Student: The target is FeoA from Methanobacteriaceae: MTTVNDLKPGETGIVKRHKVKGSLGKHLKEMGLVNGTPIKLERVAPLGYPVEIRIQGFSLALRKEEAESIELE

The starting nanobody, numbered sequentially along its chain, is: QVQLQESGGGLVQAGGSLRLSCAASGRTISRFVMGWYRQAPGKEREFVATINLLGIPIYADSVKGRFTISRDNAKNTVYLQMNSLKPEDTAVYYCAAADVDDDDDDDDGGDEYNYWGQGTQVTVSS

Here is the predicted structure of the unmutated complex.
């Protein structure tokens, strides 16, 4: 199983599904994070977390647990 | 409850165009992410396009530049304009709706669509 955690900075993956919970999960859904959505890893913080992703031209930070919850094709 | 009804499918020659419509009833779609998926015989269902609440679309690479998704919340309808059709676009096309206000605690598919249409057949002959 490949997740956002498997991306390197600058890489793009295609979302298969995600299990991000709570209000962040709702926000991702609102932004269109569904099966088929391209997602790019922009950068990783100096200590390895959070990671910054880009979806549809907007960015947000994910904790490790959240990045692990986004399965890629 | 939302009911989705697709229309506009049919037989078309390669290089041709079709416009699919997805009429929603029961509730307005203004707070739904709307999408199109397709399934050819013997294959898994495939993402085609989605459009979020702000009208920002996402496309599968295989259709980008040829297909356009749009929404008209006043008519409670979503469209898929399909241009430059190819035989590999042959499939049943399904409209789907995801209610962004729904609590989504299910274990499978965190962005699962709540409602699906019955599908409309698109056949592209060479």
């Amino acid at each position: 199983m490949t997740t956002v955690n498997d991306l390197k900075p600058g890489e793009t993956g295609i979302v298969k599904r995600h299990k991000v919970k709570g209000s962040l999960g709702k926000h991702l859904k609102e932004m269109g994070l569904v099966n088929g959505t391209p997602i790019k890893l922009e950068r990783v913080a100096p200590l390895g977390y959070p990671v910054e992703i880009r979806i549809q031209g907007f960015s947000l930070a994910l904790r490790k647990e959240e990045a692990e919850s986004i399965e890629l094709e | 409850q939302v009911q989705l009804q697709e229309s506009g499918g049919g037989l078309v020659q390669a290089g041709g165009s079709l416009r699919l419509s997805c009429a929603a009833s029961g509730r307005t779609i203004s707070r739904f992410v709307m999408g199109w998926y397709r399934q050819a015989p013997g294959k898994e269902r495939e993402f085609v396009a989605t459009i979020n609440l702000l009208g920002i679309p996402i496309y599968a690479d295989s259709v980008k530049g040829r297909f356009t998704i749009s929404r008209d919340n006043a008519k409670n309808t979503v469209y898929l304009q399909m241009n430059s059709l190819k035989p590999e676009d042959t499939a049943v096309y399904y409209c789907a709706a995801a209610d962004v206000d729904d609590d989504d605690d299910d274990d499978d598919g965190g962005d699962e669509y709540n409602y699906w249409g019955q599908g409309t057949q698109v056949t592209v002959s060479s």

Tutor: Every structure and binding outcome here is computed, not measured.

Student: Is the nanobody with D101Y+D107E+E112Q predicted to be the better binder?

Tutor: No, it is predicted worse, so the start remains our reference, the best design so far. There, binder D101 forms a salt bridge with target K26, and binder D107 makes a backbone hydrogen bond to target K19. Losing the charge pair may hurt, but the variant cannot be placed reliably, and no swap is isolated.

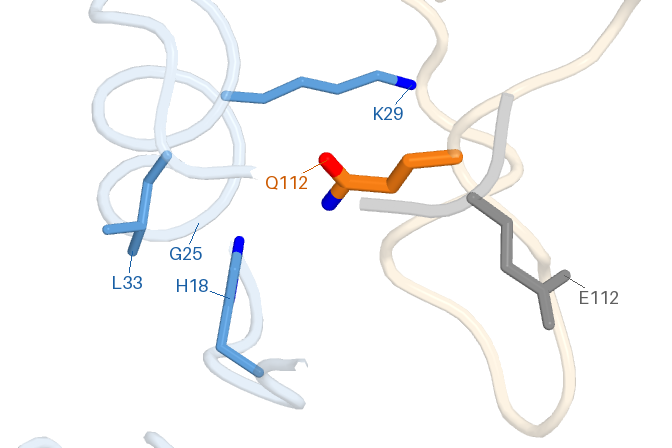
E112Q, overlaid on the reference pose, near target H18, G25, K29 and L33, with the old side chain gray, the new orange and target residues blue. Only one of the repeated predictions is pictured each time, with dashes for its possible hydrogen bonds; the text follows the consensus of the predictions, so the two can differ.

Student: Does L53I+L54Y enhance binding?

Tutor: Yes, predicted binding improves, and this becomes the reference. In CDR2, L53 only grazes target E30 and L54 has no steady partner. Now I53 and Y54 both rest against that helix residue, and Y54 hydrogen bonds to it. Tyrosine offers a broad ring and a hydroxyl, which plausibly suit glutamate, though the swaps share the credit.

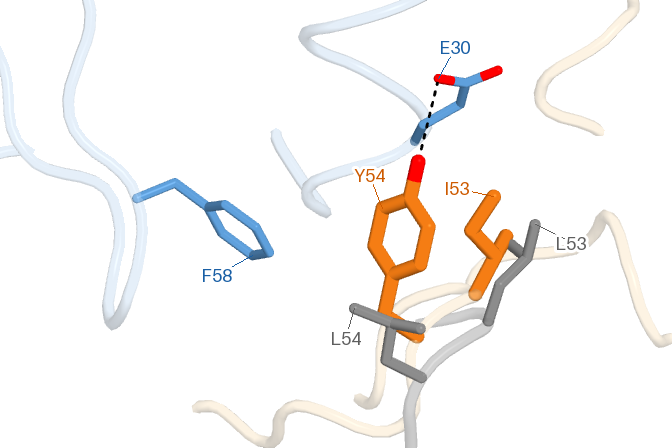
L53I+L54Y with target E30 and F58.

Student: How does R31E+I53H+D101W fare against the reference?

Tutor: Far worse in the prediction, with no dependable placement. The reference pairs binder R31 with target E30 and binder D101 with target K26. These swaps remove both charge pairs and alter I53, and glutamate at 31 would probably repel E30.

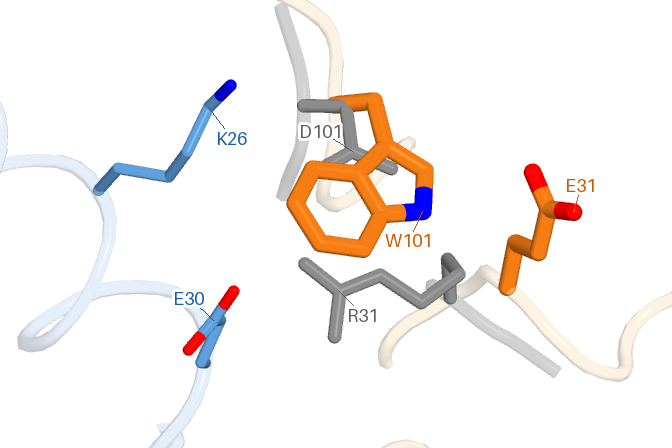
D101W and R31E with target K26 and E30.

Student: A98I+D101S+E112I would impair recognition. True?

Tutor: True, modelled recognition is impaired. In the reference, binder E112 lies against target R17 and V34 and hydrogen bonds to the backbone of H18 and N35. Isoleucine's side chain cannot make those bonds, nor can serine keep D101's salt bridge. Either loss could matter, but the new geometry is uncertain.

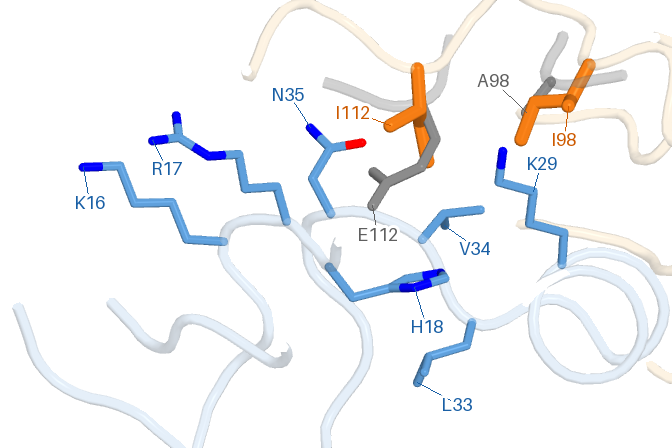
E112I and A98I with target R17, H18, V34, N35 and nearby residues.

Student: Would V33R leave the nanobody binding any differently?

Tutor: Yes, it is predicted to bind far more weakly. V33, in CDR1, nestles against target G32 and V34. No trustworthy pose emerges with arginine, and a reasonable inference is that a long, charged side chain does not fit against this loop.

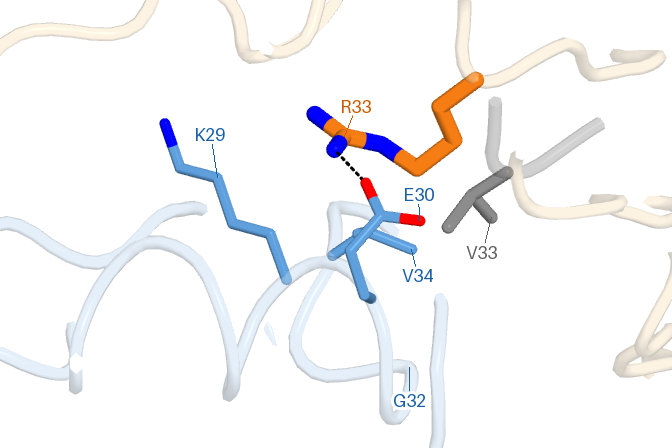
V33R with target K29, E30, G32 and V34.

Student: What would you expect D102P+G109D to do to binding strength?

Tutor: I would expect it to weaken binding. In CDR3, D102 makes a backbone hydrogen bond to target K29, and G109 makes one to target R17. Their replacements merely brush those partners. Adding proline and removing glycine both restrict a backbone, which may keep this loop from settling.

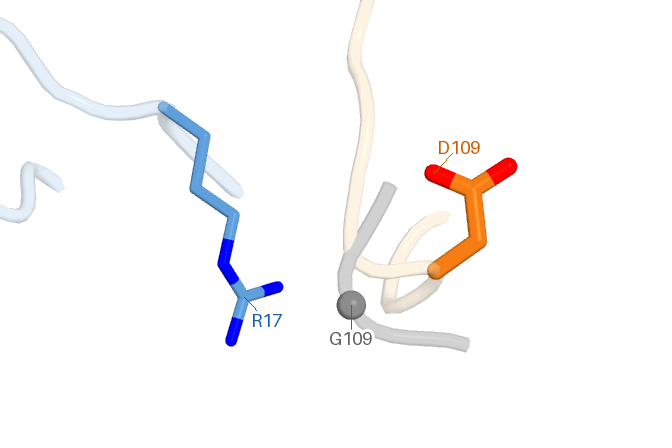
G109D with target R17.

Student: Is Y54I+V100I+D102G predicted to be the better binder?

Tutor: No, it is predicted far worse, and its position is unresolved. Isoleucine cannot reproduce Y54's hydrogen bond to target E30. Binder V100 leans on target K29 and E30, and D102 also meets K29, so every swap may disturb the hold on the same helix.

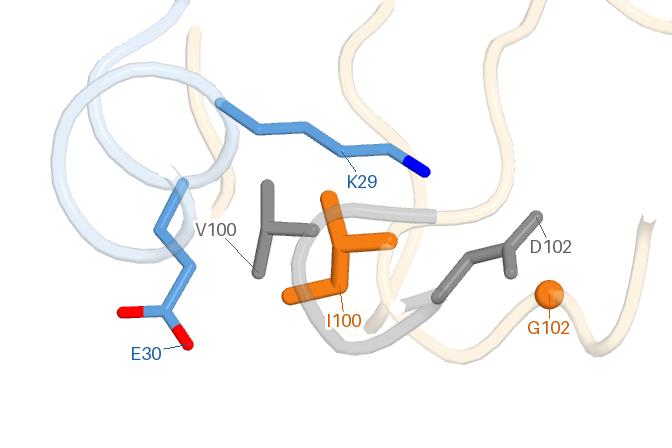
V100I and D102G with target K29 and E30.

Student: Does D102W enhance binding?

Tutor: No, computed binding is essentially unaltered, and the reference stays. The backbone hydrogen bond to target K29 gives way to a glancing contact. Apparently neither that bond nor the aspartate is essential, and the large ring finds little to do.

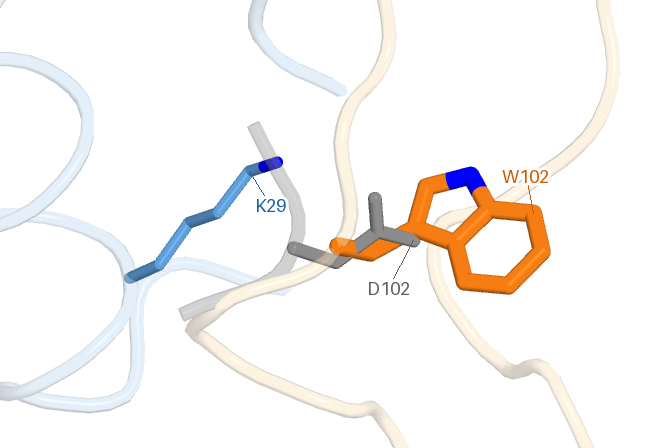
D102W with target K29.

Student: How does V33K+N52T+E112S fare?

Tutor: It is predicted to fare far worse, without a reliable pose. Lysine at 33 may repeat arginine's problem. However, binder N52 normally touches target M31 and hydrogen bonds to its backbone, and serine may fall short of E112's partners, so the blame cannot be assigned.

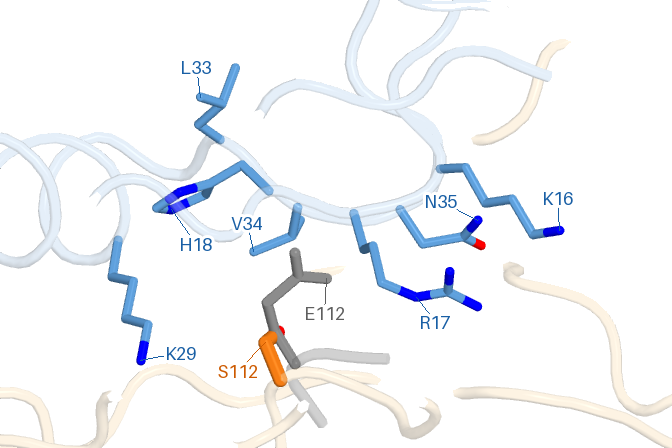
E112S with target R17, H18, V34, N35 and nearby residues.

Student: G110V would impair recognition. True?

Tutor: Not true; predicted recognition stays steady, and the swap is not kept. Glycine and valine alike only skim target R17, so the added hydrophobic bulk seems to have nothing to cover.

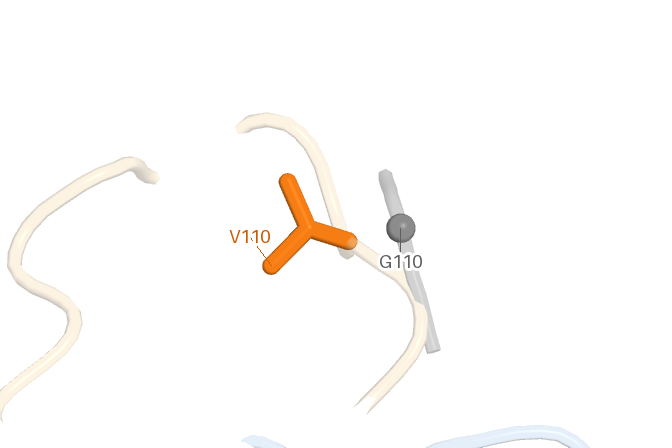
G110V, with no target residue close enough to draw.

Student: Would Y113N make it bind any differently?

Tutor: No, the prediction is about the same, so the reference stands. Binder Y113 sits against target V34, while asparagine makes no lasting contact. The ring therefore appears to contribute little overall.

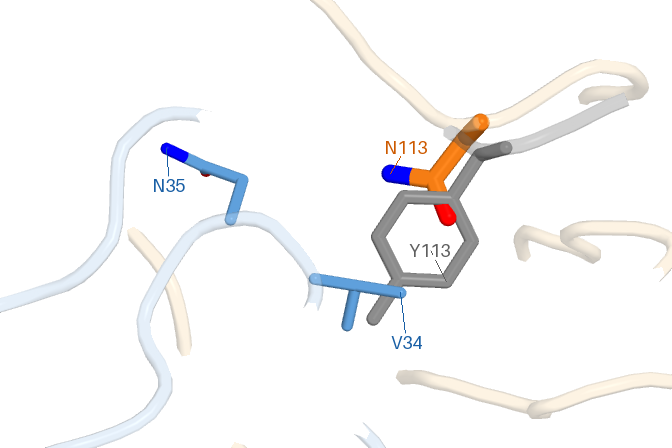
Y113N with target V34 and N35.

Student: What would you expect from N52E+Y54D+Y113F?

Tutor: Much weaker predicted binding, with no clear placement. Binder N52 and Y54 hydrogen bond to the target's M31 backbone and to E30, respectively. Putting acids so near E30 probably brings repulsion as well as breaking those bonds. Y113F seems a less likely cause, since asparagine is tolerated there.

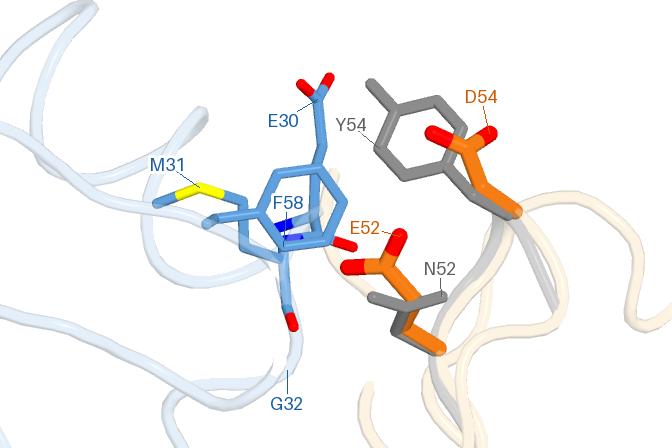
N52E and Y54D, overlaid on the reference pose, with target E30, M31, G32 and F58.

Student: Is R31I+I53L predicted to be the better binder?

Tutor: No, it is predicted worse. Isoleucine at 31 escapes arginine's closeness to the like-charged target K26, but gives up the salt bridge to target E30. Binder L53 still contacts E30, while Y54 no longer presses against it. A looser grip on that glutamate is the likely cost.

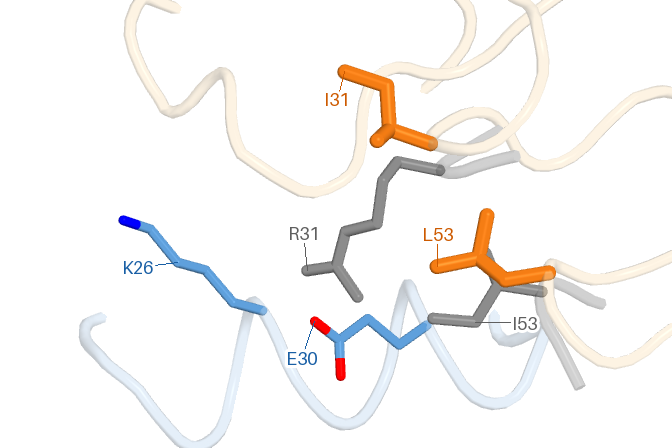
R31I+I53L with target K26 and E30.

Student: Does D102P+G109D+D111G enhance binding?

Tutor: Yes, it enhances predicted binding, and all three swaps enter the reference. Binder D109 now lies along target R17 and K19, forming a salt bridge with R17. Where D111 hardly reaches target N35, G111 makes backbone hydrogen bonds to target H18 and N35, and binder G110 also bonds to H18. P102 only brushes target K29.

Round six has the same swaps without D111G and loses, so D111G makes the difference in this combination. Glycine's flexibility probably lets the loop lie against the target's backbone.

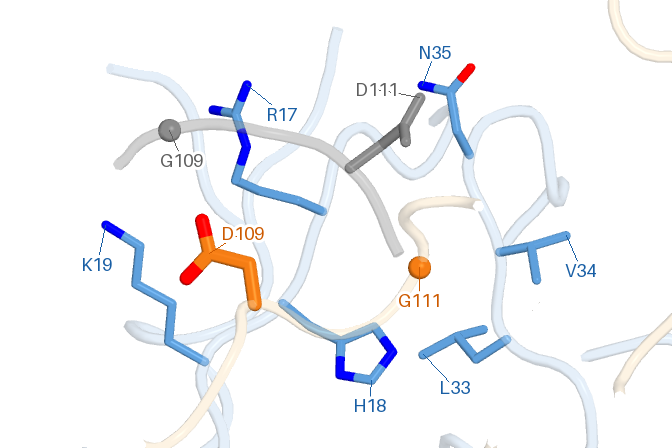
G109D and D111G, with the old binder overlaid on the new pose, near target R17, H18, K19, L33, V34 and N35.

Student: How does I53L+P102D+E112G fare against that reference?

Tutor: Far worse, by prediction. Glycine at 112 loses a salt bridge with target R17, while contact at 102 hardly changes. L53 still meets target E30, but binder Y54 loses its hold on both E30 and M31. Y54 also slips in round thirteen, suggesting that I53 helps position it, though neither round isolates I53L.

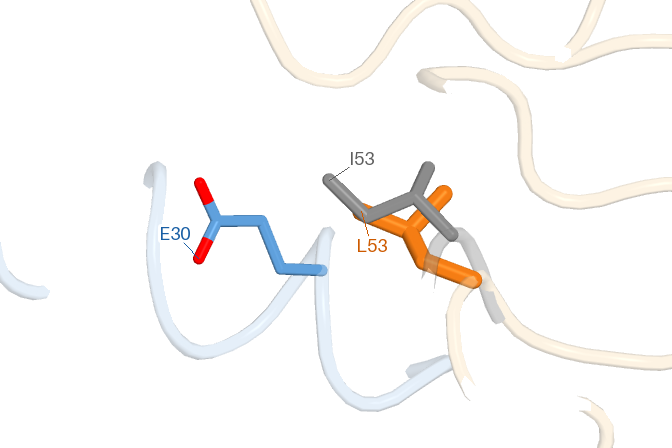
I53L with target E30.

Student: I58R would impair recognition. True?

Tutor: True, predicted recognition is severely impaired. Binder I58 fits against target T37, I55 and Q56, whereas arginine meets P38 and Q56. Binder F47, T50 and Y59 also lose contacts with target G36, V34 and Q56, respectively. The longer, charged side chain seems to unseat this whole patch.

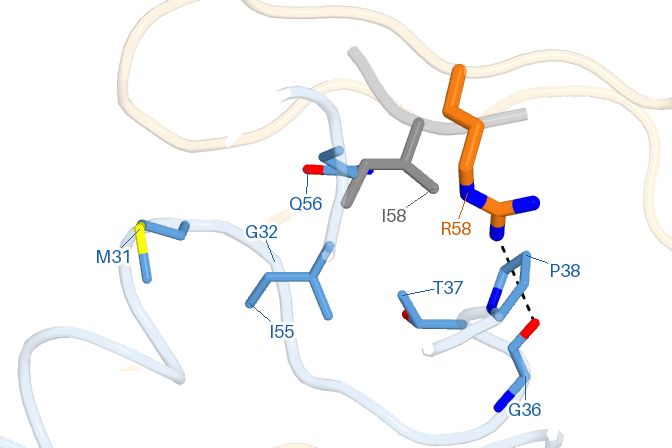
I58R with target T37, P38, I55, Q56 and nearby residues.

Student: Would Y113M leave it binding any differently?

Tutor: Yes, it is predicted to bind more strongly and becomes the reference. Methionine touches target V34 just as tyrosine does, and binder E112 loses its salt bridge with target R17, so the contacts do not explain the gain. A flexible hydrophobic chain may simply fit valine better.

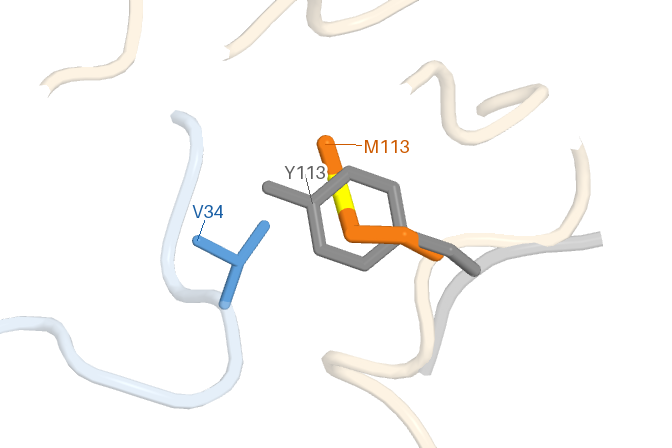
Y113M with target V34.

Student: Which design is best overall?

Tutor: The one carrying L53I+L54Y+D102P+G109D+D111G+Y113M, which has a confidently modelled interface and is predicted to bind far better than the start: QVQLQESGGGLVQAGGSLRLSCAASGRTISRFVMGWYRQAPGKEREFVATINIYGIPIYADSVKGRFTISRDNAKNTVYLQMNSLKPEDTAVYYCAAADVDPDDDDDDDGGEMNYWGQGTQVTVSS

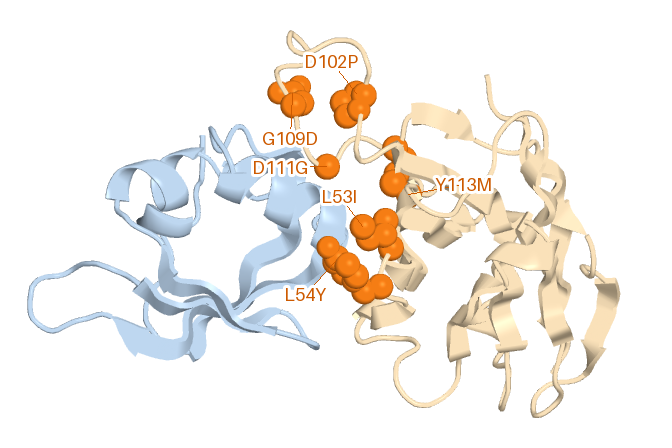
The whole final complex, with the target pale blue, the binder pale orange and side chains that differ from the start as orange spheres.

Student: What does this target want from a binder?

Tutor: Along the target helix, the predictions favor complementary charges, with binder R31 facing target E30 and binder D101 facing target K26. They also favor branched I53 with aromatic, hydrogen-bonding Y54 against E30, and polar N52 at the backbone of target M31.

Near target R17, H18, K19 and N35, they favor an acid at binder position 109 together with glycine at 111, which appears to allow backbone pairing. Hydrophobic side chains suit the remaining patches: binder V33 at target G32, I58 at target T37 and I55, and M113 at target V34. Binder positions 102 and 110 look more forgiving.

The predictions argue most directly against arginine at binder position 33 or 58. On the weaker evidence of combined swaps, they also discourage acids at 31, 52 or 54, and replacing D101 or E112.